# Designing a minibinder against a Halobacteriales cyclase

The target is a cyclase from Halobacteriales, or possibly one domain of it: MVTPETMVTIRLETHVDAPTERVFDLARSVDVRRTAAGSGVAPIAGAVAGLSEPGESTVWRVSLLGKRFELTTKVTAYSRPNHFRWTMTDGPMETFVHDHFFGFEDADDPEDGTVLRDVLTFETPLGPVGRVFDRAAEQRFTSILEERNAFVKRVAESDEWTQYVAE

The starting binder is: MKKKEETELERFVRLIKAEMEKQIREYEKDLKFFWRQFKYYYKKGNKKNAEFWLKVFIKEKKEYEEFIKEYEEFLKEFFQ

Modelled complex:
């Protein structure tokens, strides 16, 4: 049991001045991810619009190092408004699991904002040879998530959110 | 110049150690966040949310403890 893992783990924390249910629904919106800045990630099949529901799958086209690949994610865990998980069911990685956790920052004022924590873990098939590729993939997915979260923050904190989650 | 330069292998091992230590800090941050959610909902009598956050905390704590063992073995092997 020696190993520096070949597994990459990305953890992000985003503070959003909005109700947790709003942030939760914005984060699971395919439309939000399509619209977020940082082109090179696009839904191309499966559930390509609306809010991702438990058990739904979306095929994403992702650009990395000048190459495009497809990544199919499925909603494999769901507890609104606390948590949902996207798991890769088809794609170039050995594993790819993205947990989204939503909670308050301060117990004394739990309605005064939401903390979104992302935990994305993936493993590539390249093993030790792929260290440079793993670093590039880590940077790319970190950027994708940072852009998505910045967009969620902006939309959630303004009137724009009604375009994505209003009924 | 009396200082001895770090070999490429020694550099990689040091970087792995730093990455493991960063991950330990992130586990601890997650555990604190999950526990805070659990305590709040438990006190409010919201059984559904309290149970959710307790399950998440327990799972993360187990993973944390396993990772700490891996870190300690890593230190023993490479940094005695």
């Amino acid at each position: 049991m020696v190993t520096p893992e070949t597994m990459v783990t990305i953890r992000l924390e985003t503070h959003v001045d909005a109700p947790t249910e709003r942030v939760f629904d914005l984060a699971r919106s395919v439309d939000v991810r399509r619209t977020a800045a940082g082109s090179g990630v696009a839904p191309i099949a499966g559930a390509v619009a609306g809010l991702s529901e438990p058990g739904e799958s979306t095929v994403w086209r992702v650009s990395l190092l000048g190459k495009r690949f497809e990544l199919t994610t499925k909603v494999t865990a769901y507890s609104r408004p606390n948590h949902f998980r996207w798991t890769m069911t088809d794609g170039p990685m050995e594993t790819f699991v993205h947990d989204h956790f939503f909670g308050f920052e301060d117990a004394d004022d739990p309605e005064d904002g939401t903390v979104l924590r992302d935990v994305l873990t993936f493993e590539t098939p390249l093993g030790p040879v792929g260290r440079v590729f793993d670093r590039a993939a880590e940077q790319r997915f970190t950027s994708i998530l940072e852009e998505r979260n910045a967009f969620v923050k902006r939309v959630a904190e303004s009137d724009e959110w009604t375009q994505y989650v209003a009924e | 110049m009396k200082k001895k330069e770090e070999t490429e292998l020694e550099r990689f091992v040091r970087l792995i150690k730093a990455e493991m230590e960063k991950q330990i800090r992130e586990y601890e941050k997650d555990l604190k966040f999950f526990w805070r959610q659990f305590k709040y909902y438990y006190k409010k009598g919201n059984k559904k949310n309290a149970e959710f956050w307790l399950k998440v905390f327990i799972k993360e704590k187990k993973e944390y403890e396993e990772f700490i063992k891996e870190y300690e073995e890593f230190l023993k092997e490479f940094f005695q």

All structures and binding effects here are model predictions, so experiments might show something different.

## 1. Position 53

Is phenylalanine in place of the binder's Trp53 a gain or a loss for binding? The prediction is a loss, so the starting design remains the parent, the one on which new substitutions are made.

From the binder's second helix, tryptophan lies against the target's Asn82, Phe101 and Phe102. Phenylalanine keeps only Asn82, which suggests that a single ring is too small to reach the aromatic patch.

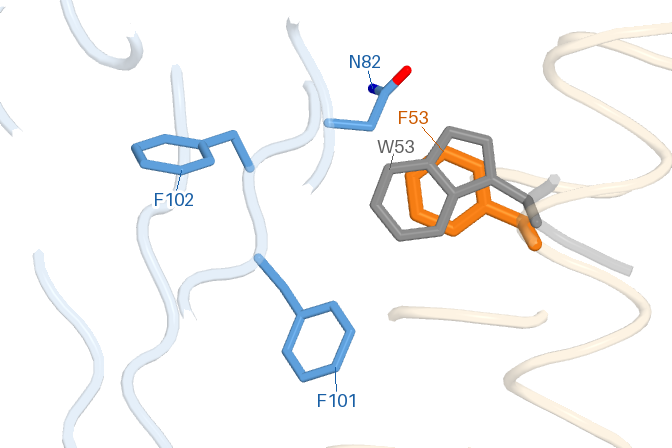
Phenylalanine in place of Trp53 near the target's Asn82, Phe101 and Phe102, with the old side chain gray, the new one orange and target residues blue. Throughout, dashed lines are the polar contacts of just the one model drawn; the text follows the consensus of the predictions, so the two can differ.

## 2. Positions 26 and 37

Are alanine in place of Glu26 and glutamate in place of Gln37 beneficial, detrimental or neutral? They are predicted to be neutral, and neither is kept.

Both sit on the first helix. Ala26 still touches the target's Arg11, while Glu37 preserves glutamine's packing against target Gly103 and Phe104 and its hydrogen bond to the Phe104 backbone. The binder's Arg36 adds a bond to that backbone, with no evident benefit.

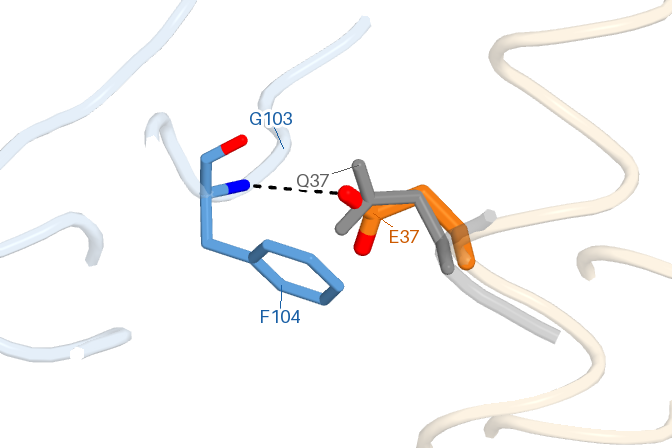
Glutamate in place of Gln37, beside the target's Gly103 and Phe104.

## 3. Positions 19 and 60

Do aspartate in place of Glu19 and isoleucine in place of Glu60 give better affinity than the parent has? Yes, predicted affinity improves, and this design becomes the parent.

Position 19, on the first helix, has no stable target contact before or after. On the second, Ile60 gives up glutamate's salt bridge to the target's Arg11. Meanwhile, the binder's Arg36 settles against the target loop of Glu105, Asp106 and Ala107. That packing may help, but the contacts don't reveal which substitution is responsible.

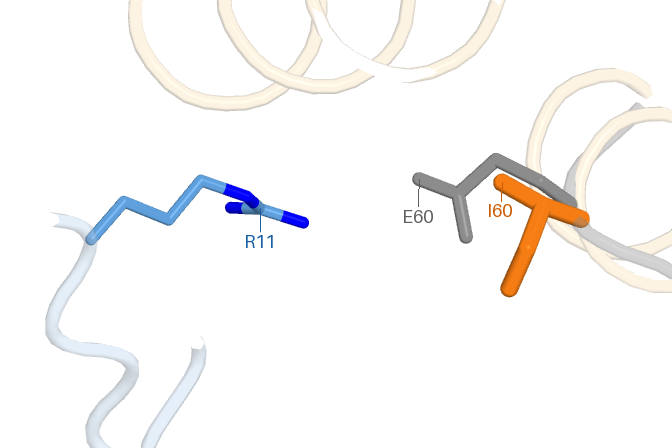
Isoleucine in place of Glu60, with the target's Arg11.

## 4. Positions 37 and 74

How does a design with lysine in place of Gln37 and methionine in place of Phe74 compare with the parent? It is predicted to underperform by a wide margin and is set aside.

Lys37 retains glutamine's contacts, and neither residue at 74, on the second helix, steadily touches the target. The binder's Arg36 gains a salt bridge to target Asp106 but loses its packing on Glu105 and Ala107 and its hydrogen bond to the Glu105 backbone. A second positive charge next door may unsettle it, though methionine could also contribute.

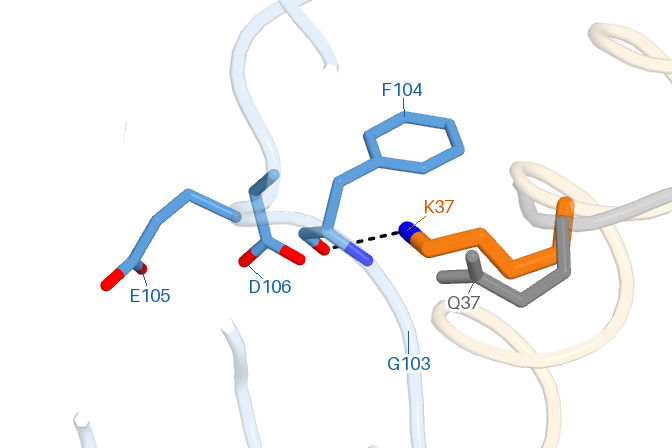
Lysine in place of Gln37, with the target's Gly103, Phe104, Glu105 and Asp106.

## 5. Positions 26 and 52

With arginine in place of Glu26 and methionine in place of Phe52, would binding stay the same? No, it is expected to fall sharply, and the parent stands.

This design has no reliable modelled placement on the target, so only the old contacts offer clues. Glu26 lies against the target's Arg11, where another arginine could be repelled. Phe52, on the second helix, covers target Ser79, Asn82 and His83, a surface that may suit a flat ring better than flexible methionine. Either substitution could account for the drop.

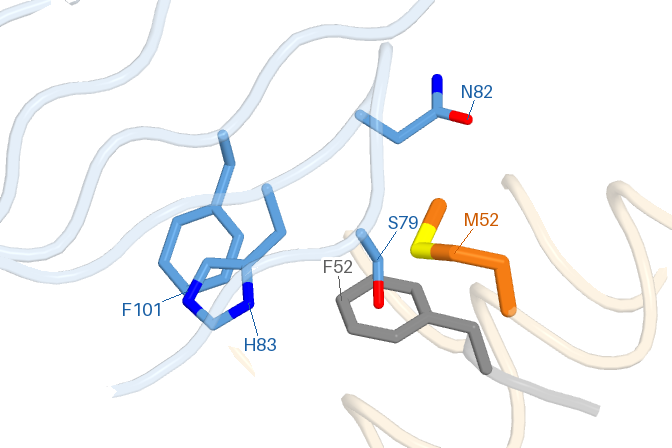
Methionine in place of Phe52, with the target's Ser79, Asn82, His83 and Phe101.

## 6. Positions 34 and 37

Does leucine in place of Phe34, together with lysine in place of Gln37, make the binder hold on less or more avidly? Far less avidly, by prediction, so both are dropped.

Again, the binder's position is too uncertain to read new contacts. In the parent, Phe34 on the first helix rests on the target's Phe101, an aromatic pairing that leucine cannot reproduce. But Lys37 has already appeared in a much weaker design, so leucine's share is unknown.

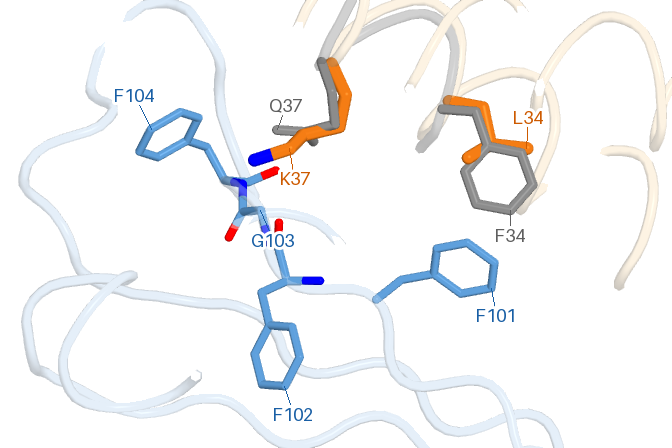
Lysine in place of Gln37 and leucine in place of Phe34, laid onto the parent's pose beside the target's Phe101, Phe102, Gly103 and Phe104.

## 7. Positions 16 and 37

Is leucine in place of Ile16, paired with lysine in place of Gln37, a gain or a loss? The modelled result is a large loss, and the parent is unchanged.

Position 16, on the first helix, makes no lasting target contact with either side chain. Lys37 keeps glutamine's contacts, but the binder's Arg36 loses its packing on target Glu105 and Asp106 and its bond to the Glu105 backbone. Three large losses with different partners make lysine the likely culprit, although it is never tested alone.

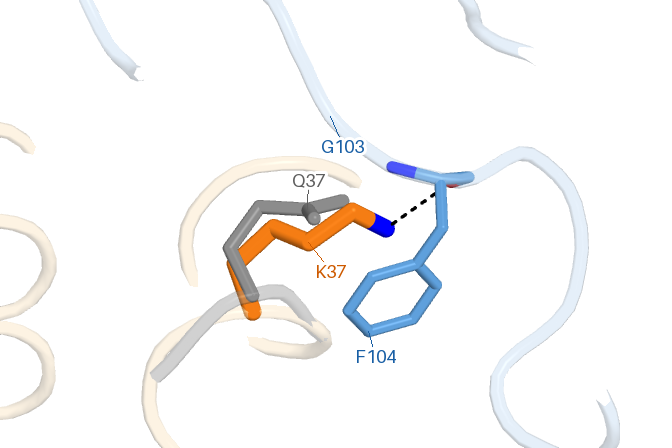
Lysine in place of Gln37, beside the target's Gly103 and Phe104.

## 8. Position 33

Would you call tryptophan in place of Phe33 beneficial, detrimental or neutral? It is predicted to be beneficial, and the new parent carries it.

From the first helix, phenylalanine contacts the target's Gly103, Val115 and Arg117. Tryptophan keeps these, reaches Phe101 and Phe102, and hydrogen-bonds to the Phe104 backbone. Glycine has no side chain, which plausibly leaves room for the larger ring to lie across these strands. Elsewhere, the binder's Lys29 gains a salt bridge to target Glu13 while coming close to the positive Arg117, and binder Arg36 stops packing on Glu105 and Ala107.

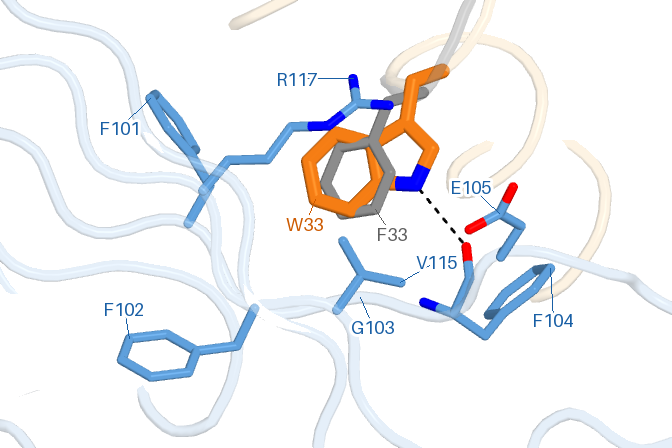
Tryptophan in place of Phe33, among the target's Phe101, Phe102, Gly103, Phe104, Glu105, Val115 and Arg117.

## 9. Positions 29 and 67

Do alanine in place of Lys29 and leucine in place of Phe67 improve on the parent's affinity? No, computed affinity is about equal, so neither is adopted.

Ala29, on the first helix, only grazes the target's Arg117. It sheds both lysine's attraction to Glu13 and its repulsion from Arg117, which may cancel out. On the second helix, Leu67 loses only a faint contact with target Glu5.

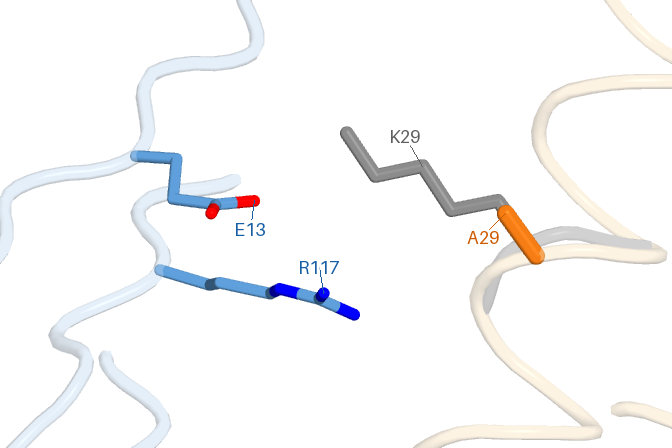
Alanine in place of Lys29, with the target's Glu13 and Arg117.

## 10. Position 15

How does aspartate in place of Leu15 measure up against the parent? It probably matches it in predicted binding, and leucine stays.

Neither residue at this first-helix position engages the target consistently, which may be why even a switch from hydrophobic to charged matters so little.

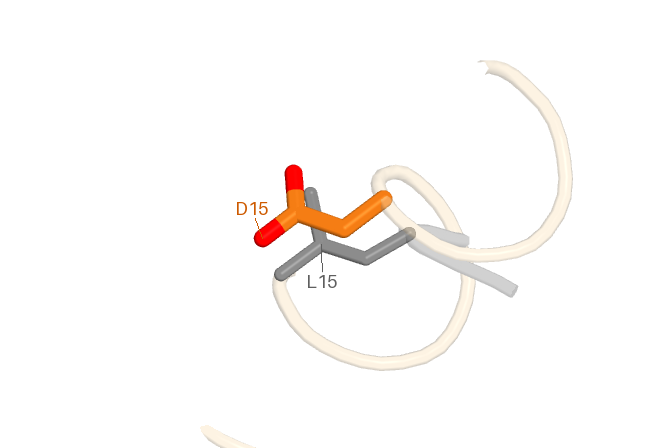
Aspartate in place of Leu15, with no target residue close enough to draw.

## 11. Position 67

If tyrosine in place of Phe67 were the only difference, would binding remain the same? Yes, it is expected to stay about level, and the parent is retained.

Phenylalanine merely brushes the target's Glu5, and tyrosine's added hydroxyl finds no steady partner on the target.

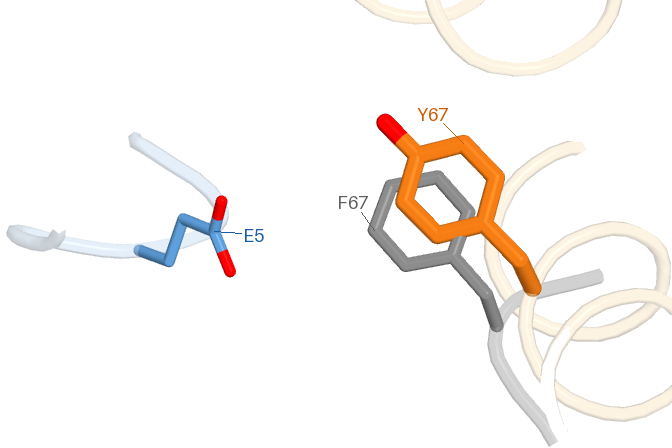
Tyrosine in place of Phe67, with the target's Glu5.

## 12. Position 12

With leucine in place of Phe12, does the design bind less or more avidly? About equally avidly in the prediction, so phenylalanine stays.

Neither side chain at this early first-helix position has a stable contact with the target. The binder's Arg36 regains its packing on target Ala107, apparently to little effect.

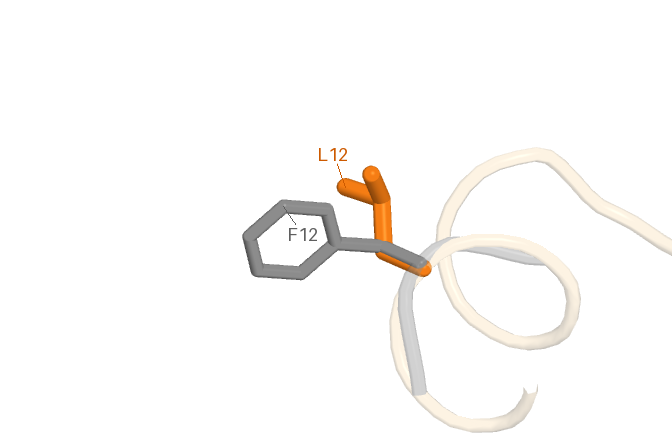
Leucine in place of Phe12, with the old binder laid onto the new pose and no target residue near enough to draw.

## 13. Positions 12 and 29

Are valine in place of Phe12 and glutamine in place of Lys29 a gain or a loss? Seemingly neither: the prediction is a wash, and they are not carried forward.

Val12 also lacks a steady target contact. Gln29, like alanine, loses the bridge to target Glu13 and only skims Arg117, again trading away an attraction and a repulsion. A new hydrogen bond from the binder's Lys48 to the target's Arg80 backbone brings no clear advantage.

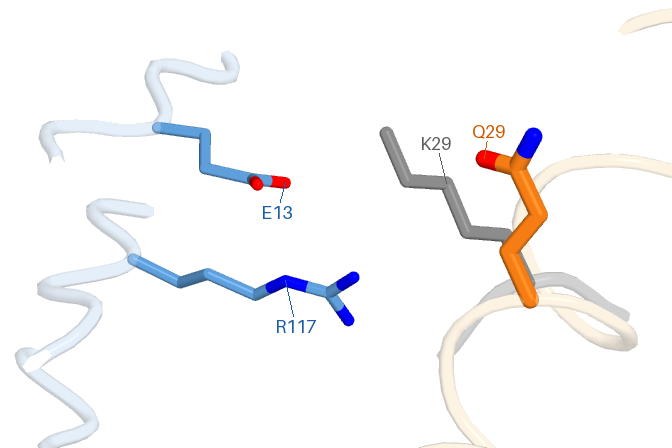
Glutamine in place of Lys29, with the target's Glu13 and Arg117.

## 14. Positions 29 and 40

Are aspartate in place of Lys29 and isoleucine in place of Tyr40 beneficial, detrimental or neutral? They are predicted to be beneficial, and both pass into the new parent.

Asp29 gives up target Glu13 but turns the repulsion from Arg117 into a salt bridge, which neither uncharged replacement can do. Farther along the first helix, Ile40 keeps tyrosine's contact with target Phe104 but loses Pro110, and the binder's Tyr41 joins it on Phe104. The binder's Trp33 loses Phe102 and its backbone hydrogen bond, and Gln37 stops packing on Phe104. Charge reversal is an appealing explanation, but the two substitutions are not tested separately.

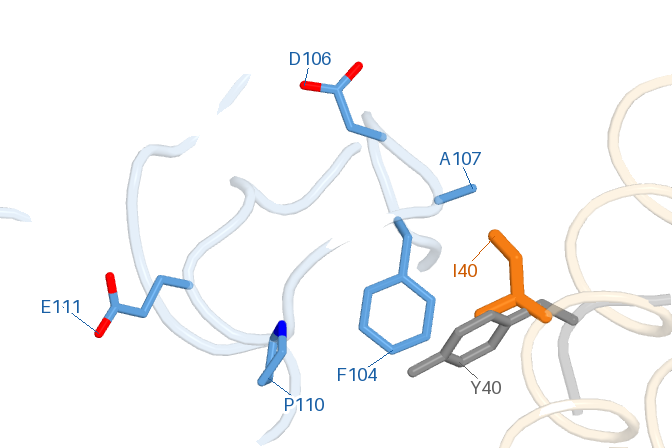
Isoleucine in place of Tyr40, with the target's Phe104, Asp106, Ala107, Pro110 and Glu111.

## 15. Positions 37 and 67

Do asparagine in place of Gln37 and tyrosine in place of Phe67 give better affinity than the parent has? No, modelled affinity is about the same, and the parent stands.

The shorter amide still touches target Gly103 and bonds to the Phe104 backbone, while position 67 has no steady contact either way. The binder's Trp33 recovers Phe102 and its backbone bond, and binder Phe52 reaches target Phe101, yet these additions yield no clear gain.

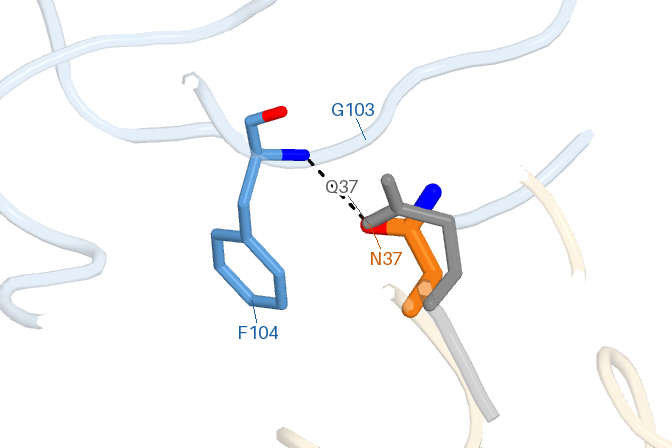
Asparagine in place of Gln37, beside the target's Gly103 and Phe104.

## What this target wants

The best overall is design 14, carrying Asp19, Asp29, Trp33, Ile40 and Ile60. It has a confidently modelled interface and is predicted to bind far better than the starting design.

Its sequence is: MKKKEETELERFVRLIKADMEKQIREYEDDLKWFWRQFKIYYKKGNKKNAEFWLKVFIKIKKEYEEFIKEYEEFLKEFFQ

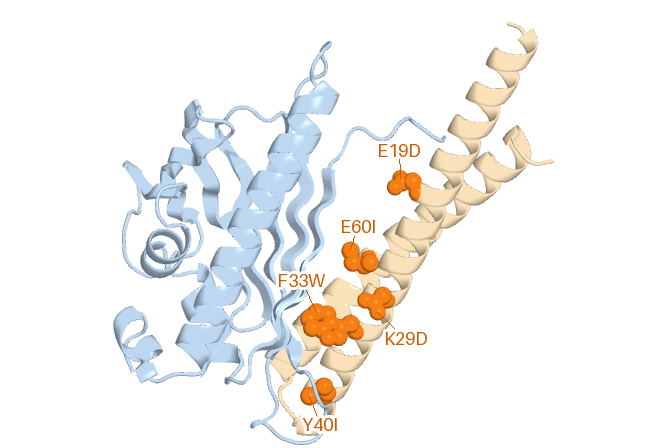
The final complex, with the target pale blue, the binder pale orange and side chains that differ from the start as orange spheres.

The predictions favor large aromatic side chains over the target's strands. Tryptophan beats phenylalanine at binder positions 33 and 53, each tested alone, and both tryptophans touch target Phe101. The binder's Phe34 shares that patch, and its Phe52 and Asn49 meet the surface around target Asn82. Keeping both phenylalanines looks prudent, although each is replaced only alongside another substitution.

Near the target's Arg11 and Arg117, the predictions favor acidic residues: binder Asp30 bridges both, and Asp29 pairs with Arg117. Not every acid is needed, since designs without Glu26 or Glu60 hold up.

Around target Phe104, binder Ile40 and Tyr41 supply hydrophobic packing, while Arg36 rests on nearby target Asp106. Position 37 bonds to the target backbone and appears to accept glutamine, asparagine or glutamate. Binder positions 12, 15 and 67 seem to matter little.

The predictions argue against shrinking either tryptophan, against combining Arg26 with Met52, and most consistently against designs with lysine at 37.